# Shaping a minibinder for a ubiquitin-like domain

A binder for this site has to satisfy two kinds of chemistry at close quarters. The target, a ubiquitin-like domain-containing protein from Guillardia theta, presents β-strands with exposed hydrophobic side chains, interspersed with and bordered by charged and polar groups. Covering the nonpolar surface is generally favorable, but any polar group buried along the way loses water and needs a new partner.

Target sequence: MPAESDPKRAKAEANLYPEHTWAANHPNPITVKVLVPKEEVNSKFNFNGQTVMLNSIATNCTIKDLKDKLTSYLGGLPANKMKLSTVKIGVLKDNMSIAYYNFLEGENLMVGMKERGGRK

Starting binder, a helical minibinder of 69 residues: SSVAETERRVERIYRYYMFANGGQGTEEALFRYALSWYEDDPDPDLTPAQQRRRVREVAARVWRRMQAQ

Structure prediction before any mutation:
């Protein structure tokens, strides 16, 4: 996986405490708040401007696991059609844990719709 | 994708960014946020360098247009 990512994003991730250190110092499950934008074209997927509260999220929970939990709140939207992001980092990678990203209690994420790439 | 398609996509990303950031931000932060979307879902017609350059140019144009409204 060659790194052709933004150098400033890579620096922002490098400034995080290492995942193992973060998990050791933050052992309790947290609540994650997922901001859902209001988009009328996606109202069938419940994009109505609400905040979804995901409770009791373990420190080893991955971003993919969060997407899987969101499916039922978002009208059955499959996880592979979602992007989760934070303002600080941008779009988060599915295989990383919330500890990797140094999530705190009440962390705000935004969910968005994956745009169709490579339409032919 | 065309430049026009990129501009429409980045405008939608701008709206996501502003929603997530409480209606505040900067042109540079928009570029970084939009670039994270393209790194996650690359444009198959562009090399990574071409994509970065296009996203920067388009993000600047979208930012300026949206600030003028």
């Amino acid at each position: 996986m060659p790194a052709e990512s933004d150098p400033k994003r890579a620096k922002a991730e490098a400034n995080l405490y290492p995942e193992h250190t973060w998990a050791a110092n933050h052992p309790n499950p947290i609540t994650v708040k997922v901001l859902v934008p209001k988009e009328e074209v996606n109202s069938k997927f419940n994009f109505n401007g609400q905040t979804v509260m995901l409770n009791s999220i373990a420190t080893n929970c991955t971003i993919k696991d969060l997407k899987d939990k969101l499916t039922s709140y978002l009208g059955g939207l499959p996880a592979n059609k979602m992007k989760l992001s934070t303002v600080k980092i941008g779009v988060l990678k599915d295989n990383m844990s919330i500890a990797y990203y140094n999530f705190l209690e009440g962390e705000n994420l935004m969910v968005g719709m994956k745009e169709r790439g490579g339409r032919k | 994708s065309s430049v026009a398609e990129t501009e429409r996509r980045v405008e939608r990303i701008y709206r996501y960014y502003m929603f997530a950031n409480g209606g505040q931000g900067t042109e540079e932060a928009l570029f970084r946020y939009a670039l994270s979307w393209y790194e996650d879902d690359p444009d198959p017609d562009l090399t990574p360098a071409q994509q970065r350059r296009r996203v920067r140019e388009v993000a600047a144009r979208v930012w300026r247009r949206m600030q003028a409204q």

All structures and binding effects described here are computational predictions, with no experimental measurements behind them.

The starting design engages the target mainly through two helices. On helix 1, binder Y16, F19 and A20 gather around target M110, while binder R9 and R12 reach acidic loop residues. On helix 2, binder Y33, S36, W37 and D40 lie along the strands carrying target K83, S85, G90 and V91.

Every mutation is in the binder. Each variant is built from, and compared with, the template, meaning the best design up to that point.

## A20Q

A20Q gives a large predicted loss. The original alanine on helix 1 rests against target M110. Glutamine keeps that contact and extends to target V87, but it brings a polar amide between hydrophobic side chains, where shedding water is probably costly. Nearby, binder Y16 loses its contact with target G112 and its hydrogen bond to the backbone of target M113, and binder F19 leaves target V36. A new backbone hydrogen bond from binder W37 to target K83 evidently does not compensate.

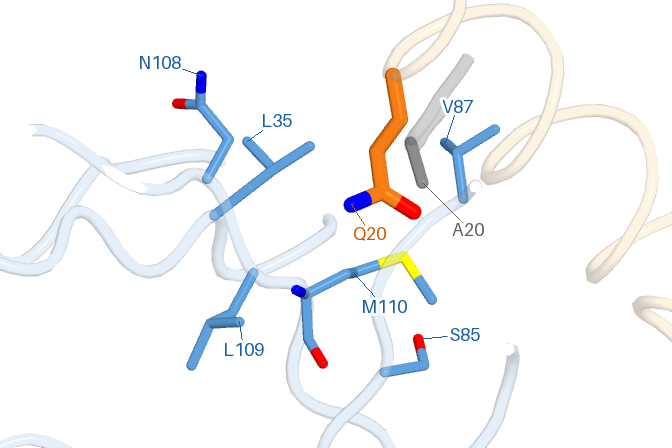
A20Q near target V87 and M110, with the old side chain in gray, the new one in orange and target residues in blue. In every panel, a dashed line is a polar contact in that particular model; only those that persist from model to model count as bonds in the text.

## W37F

With W37F, predicted binding is essentially unchanged. The helix 2 tryptophan lies against target K83, V91 and G112, and the smaller phenylalanine retains K83 and V91. Elsewhere, binder Y17 and Y33 gain contact with target V87, while the hydrogen bond from binder Y16 to target M113 and the salt bridge from binder R32 to target D6 disappear. A single aromatic ring appears sufficient here, but it offers no advantage, so the template keeps W37.

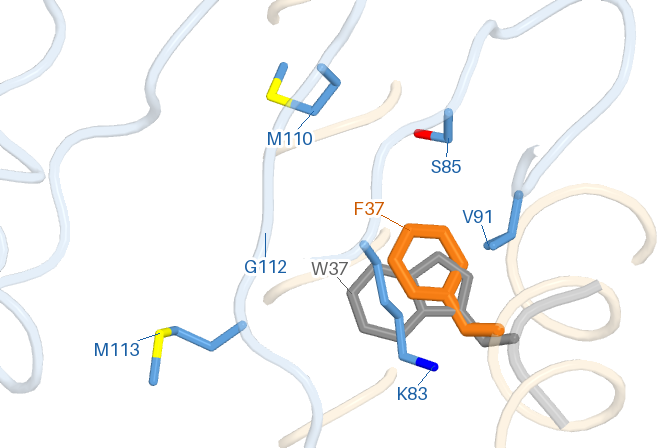
W37F shown with target K83, V91 and G112.

## R32D

The R32D variant ranks lower than the template. Arginine on helix 2 forms a salt bridge with target D6, although it also sits close to the positive target K8. Aspartate removes that repulsion, but it is short and only grazes target K8 and R9. Losing the D6 pairing may contribute, as may lost contacts from binder Y16 to target M113 and from binder W37 to target G112. The salt bridge is unlikely to be the whole explanation, since W37F also loses it without penalty.

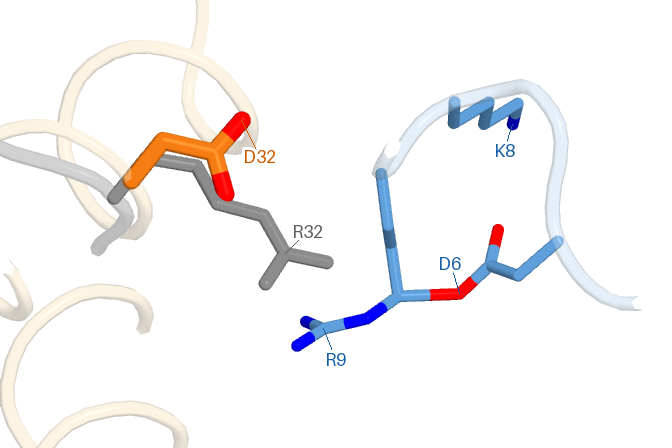
R32D beside target D6, K8 and R9.

## Y33E

Y33E is predicted to be severely damaging. Tyrosine on helix 2 covers target S85 and G90 and hydrogen-bonds to S85. Glycine has no side chain, so it leaves a stretch of strand on which a flat ring can settle. Glutamate presumably cannot replace that surface, and it would bring a charge to an uncharged patch. The variant has no reliably predicted binding arrangement, so this reasoning rests on what tyrosine does in the template.

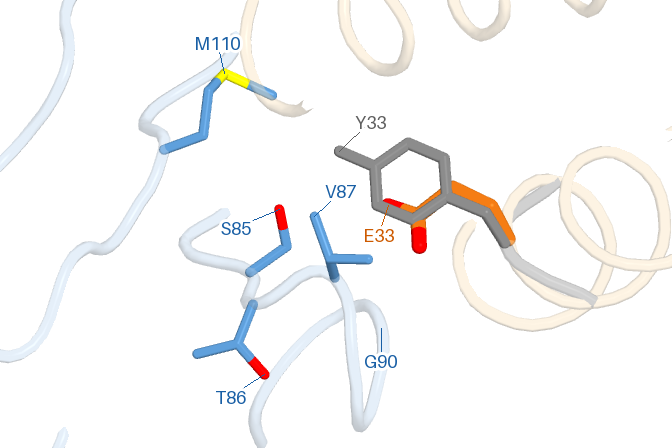
Y33E laid onto the earlier design's pose, near target S85 and G90.

## D40Y

Predicted binding is much weaker with D40Y. The helix 2 aspartate forms a salt bridge with target K83 and touches target V91. Tyrosine lies against target K83 and K114, but it cannot pair with their charges as a carboxylate does. The binder shifts on the target, with binder Y16 losing target G112 and M113 and binder R32 losing its packing against target D6. The missing charge and the added bulk could both be responsible.

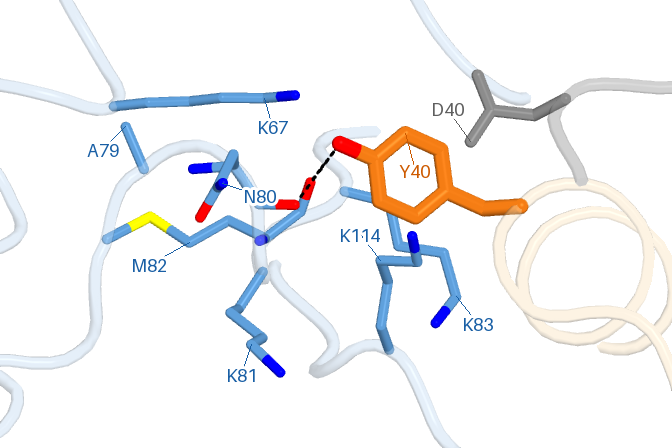
D40Y with target K83 and K114 among the surrounding residues.

## R12Y

R12Y ranks far worse. In the template, this helix 1 arginine forms salt bridges with target E39 and E115, making good use of a long side chain with a positive tip. Tyrosine is neutral and more rigid, and the prediction no longer settles on a dependable complex. Loss of charge complementarity is the likely cause.

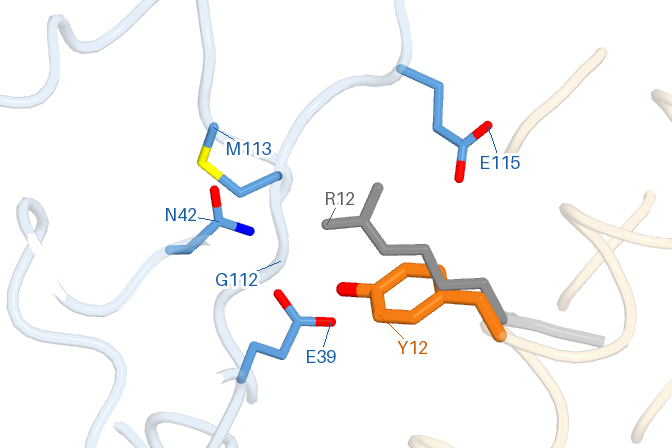
R12Y superimposed on the earlier design's pose, near target E39 and E115.

## R12H

R12H produces a large predicted loss. Histidine is shorter than arginine and mostly uncharged at neutral pH. It only brushes target E39, and the salt bridges to target E39 and E115 are gone. Binder Y16 also loses its hydrogen bond to target M113, and binder R32 separates from target D6. Together with R12Y, this suggests that hydrogen-bonding ability alone cannot stand in for arginine's reach and charge.

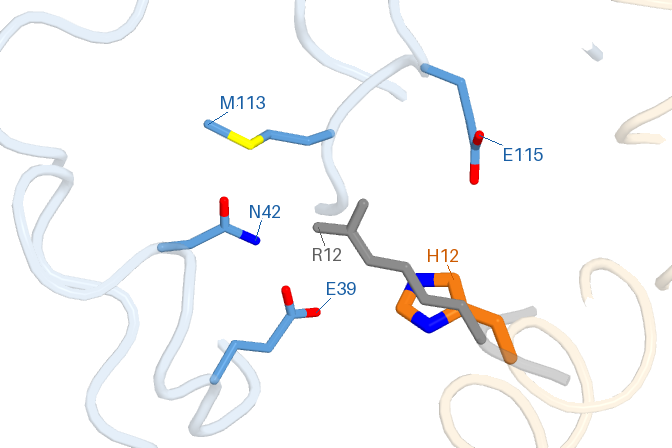
R12H shown with target E39 and E115.

## E39D + D41E

The E39D + D41E variant ranks better. Binder E39, on helix 2, originally hydrogen-bonds to the backbone of target D6, whereas the shorter aspartate has no persistent partner. In the following loop, binder D41 only skims target K83. Glutamate at this position forms a salt bridge with K83, lies against target K114 and hydrogen-bonds to the backbone of target E115. Binder W37 gives up its contact with target G112.

An extra methylene group plausibly brings the charge at position 41 within useful range, although neither mutation is tested alone and the credit cannot be divided. Both are carried into the new template.

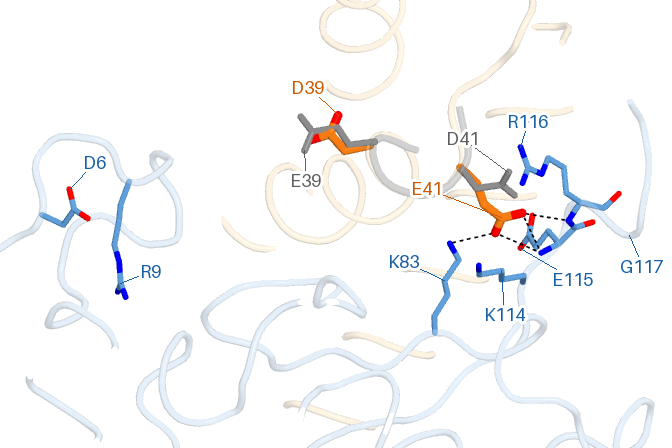
E39D + D41E with target D6, K83, K114 and E115.

## A20L

A20L is predicted to be advantageous. Where alanine touches only target M110, leucine fills out the space among target T86, V87, L109 and M110. The comparison with A20Q is instructive: both replacements reach V87, but only leucine does so with an entirely nonpolar side chain. The site therefore seems to reward added volume when that volume is hydrophobic. L20 joins the template.

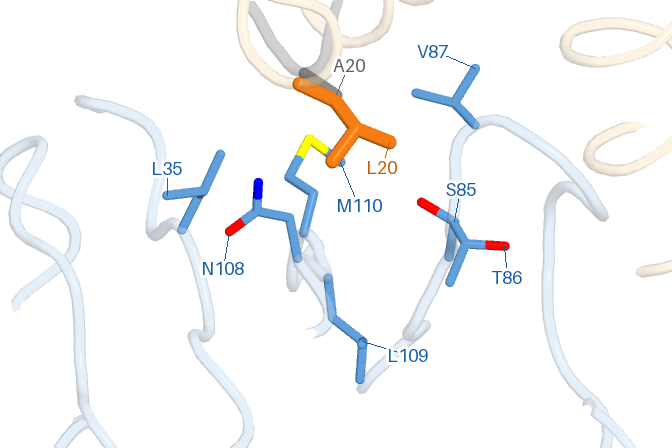
A20L among target T86, V87, L109 and M110.

## V3S

Predicted binding is weaker with V3S. Neither valine nor serine makes a lasting target contact from this position near the start of helix 1, so the contacts do not explain the result. An effect on the binder's own structure is possible but unestablished.

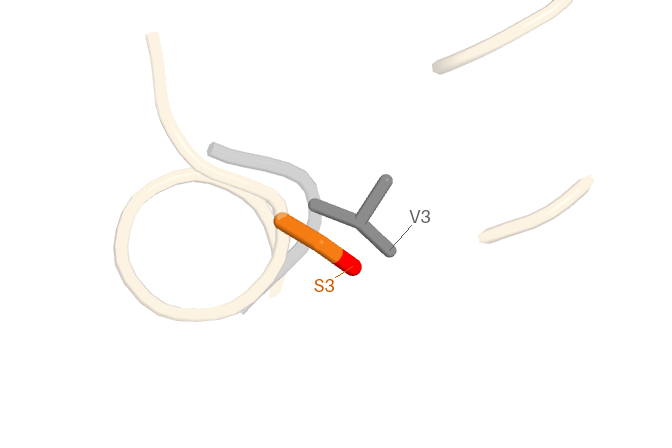
V3S, with no target residue close enough to be drawn.

## D40L + R52D

D40L + R52D ranks far lower. Leucine removes the carboxylate that pairs with target K83. Binder R52, on helix 3, forms a salt bridge with target D6 in the starting design but has no stable target contact in the current template. The variant cannot be placed on the target with confidence. Losing the K83 pairing would be consistent with D40Y, though the charge reversal at position 52 may also matter.

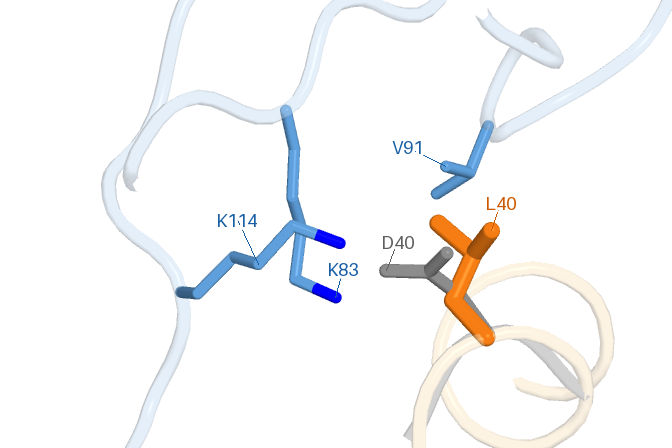
D40L laid onto the earlier design's pose, near target K83, V91 and K114.

## P48E

P48E is predicted to be tolerated, ranking about level with the template. This helix 3 position has no sustained contact with the target as either proline or glutamate, which fits the neutral outcome. The template retains proline.

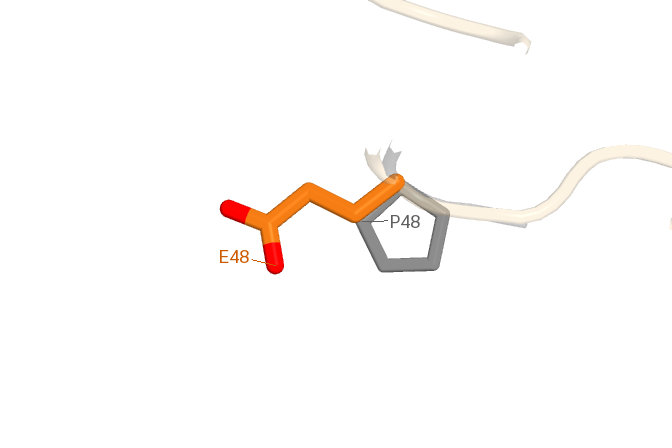
P48E, with no target residue near enough to appear.

## Y16K + L20R

For Y16K + L20R, the predicted loss is large. Binder Y16 rests against target P37, E39 and M110 and hydrogen-bonds to E39, while binder L20 occupies the neighboring hydrophobic patch. Lysine might in principle pair with target E39, but together the mutations put flexible, positive side chains where nonpolar surfaces cover target M110. No trustworthy binding arrangement emerges. The cost of burying charge is a reasonable explanation, with each mutation's share unknown.

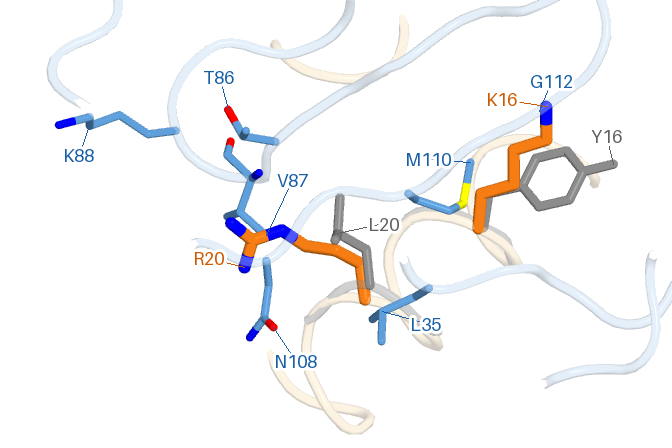
Y16K + L20R overlaid on the earlier design's pose, near target V87, M110 and G112.

## E5N + R9L

The E5N + R9L variant ranks much worse. Both positions are on helix 1, and position 5 has no regular target contact before or after. Binder R9 forms a salt bridge with target E115, whereas leucine scarcely reaches it. The binder moves, and its F19 loses target V36, P37 and M110. Binder W37 gains a backbone hydrogen bond to target K83, but binder R32 approaches the like charge of target K8.

R9 may help hold helix 1 in place despite its own proximity to the positive target K83. A contribution from E5N cannot be excluded.

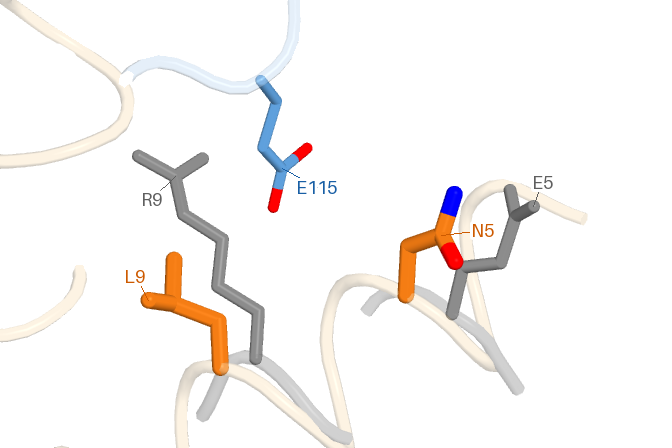
R9L from the E5N + R9L variant near target E115, with the old binder laid onto the new pose.

## R32N + Y33M

Predicted binding is far weaker with R32N + Y33M. In this template, binder R32 makes only glancing contact with target K11, and asparagine settles against target K8. Methionine at position 33 touches target V87, G90 and M110 but gives up tyrosine's packing and hydrogen bond at target S85.

Binder Y17, L20 and W37 gain contacts with target V87, N108 and K83, respectively, while binder F19 loses target V36, P37 and M110. New contacts clearly need not make a better interface. The result fits a preference for tyrosine at position 33, as Y33E suggests, but does not isolate it.

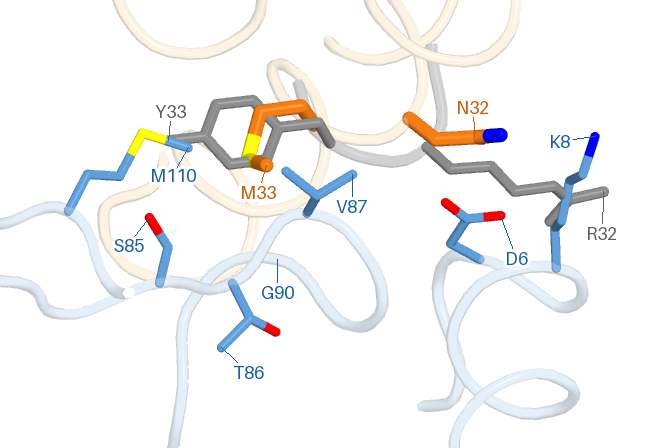
R32N + Y33M shown with target K8, S85, V87, G90 and M110.

## R12Y on the current template

On the template containing A20L + E39D + D41E, R12Y is predicted to be very damaging. Binder R12 here has a salt bridge only with target E115, yet replacing it still leaves the complex without a well-defined arrangement. The improvements elsewhere apparently do not make this charge dispensable.

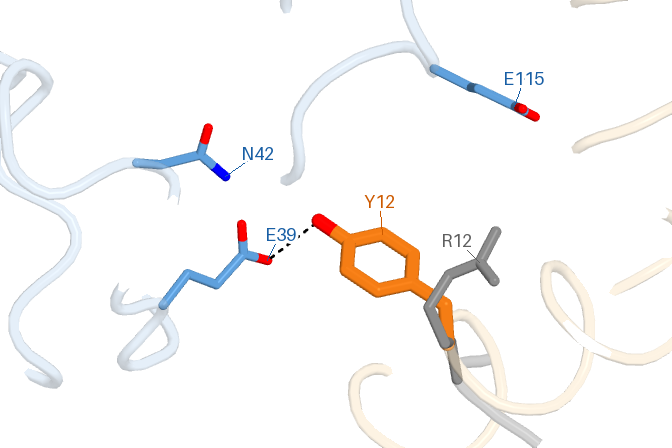
R12Y placed near target E39, N42 and E115.

## F19R

F19R brings a predicted gain. Phenylalanine on helix 1 lies against target L35, V36, P37 and M110. Arginine retains the packing with L35 and M110 and adds hydrogen bonds to the backbone of target V36, G49 and Q50. Binder L20 gains target N108, and binder W37 and D40 add interactions with target K83. Binder S36 and E41 lose their packing against target V91 and K83, respectively.

Arginine probably suits this spot because its hydrocarbon stem can cover nonpolar surface while its tip donates hydrogen bonds to backbone carbonyls. A charged residue can thus fit beside a hydrophobic patch if its polar end finds partners. R19 enters the template.

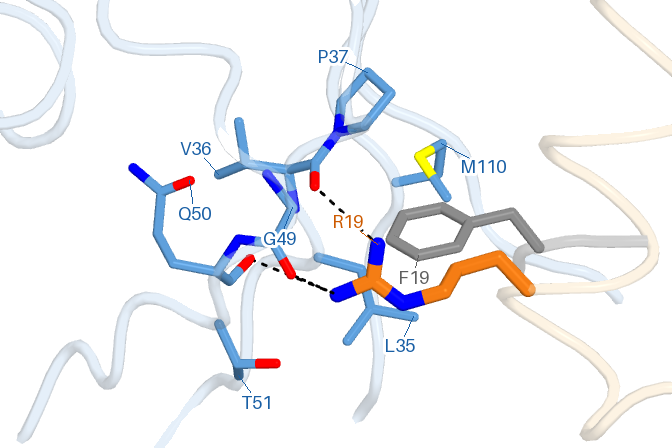
F19R with target L35, V36, G49, Q50 and M110.

## D40L

D40L on its own ranks far lower. Aspartate contacts target K83 and V91 and forms a salt bridge with K83, while leucine keeps only a faint contact with V91. The binder shifts, and its Y16 loses packing against target E39. This isolates a mutation seen earlier alongside R52D. Since both leucine and tyrosine fare badly here, the negative charge probably matters, even with binder E41 also available to target K83.

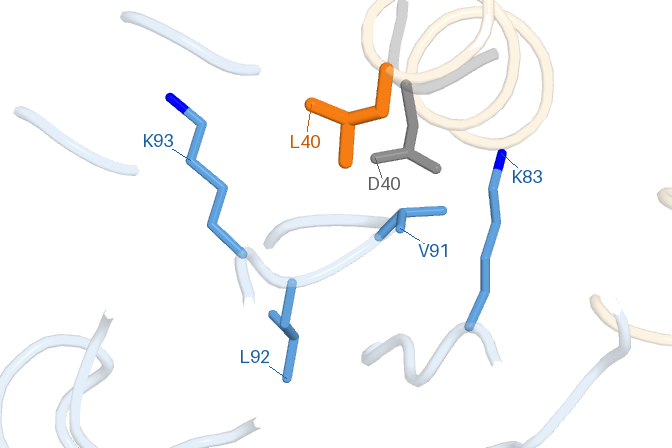
D40L beside target K83 and V91.

## The resulting design

The best design overall carries F19R + A20L + E39D + D41E. It ranks far higher than the starting binder, and its interface is predicted with confidence.

Final sequence: SSVAETERRVERIYRYYMRLNGGQGTEEALFRYALSWYDDEPDPDLTPAQQRRRVREVAARVWRRMQAQ

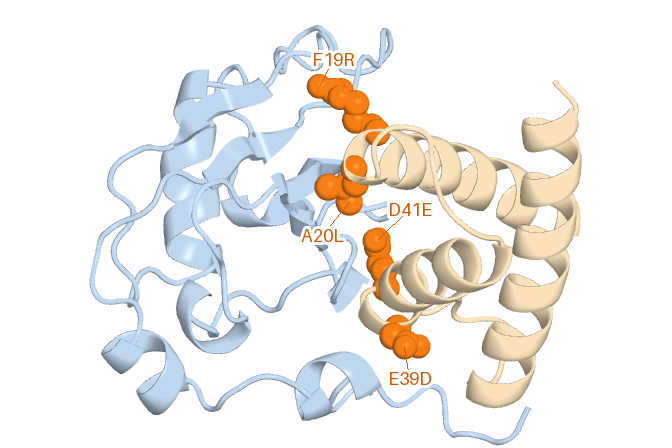
The whole final complex, with the target in pale blue, the binder in pale orange and the side chains that differ from the start as orange spheres.

## What this target wants from a binder

The predictions favor hydrophobic coverage of target V87 and M110, supplied by binder L20 with Y16 alongside. At binder position 19 they favor arginine, which combines packing with hydrogen bonds to the target backbone. On helix 2, tyrosine at position 33 suits target S85 and G90, and either tryptophan or phenylalanine at position 37 covers target K83 and V91.

Around these contacts, the predictions favor matched charges. Binder R12, and probably R9, suit the acidic region around target E115. Binder D40 pairs with target K83, and the longer acidic side chain of binder E41 appears useful there too, though it is only tested together with E39D.

The changes to avoid, according to the predictions, are neutral replacements for binder R12 or D40, loss of the tyrosine at position 33, aspartate at position 32, and polar side chains without partners at position 20. Positions away from the interface also deserve checking, since P48E is tolerated while V3S ranks lower.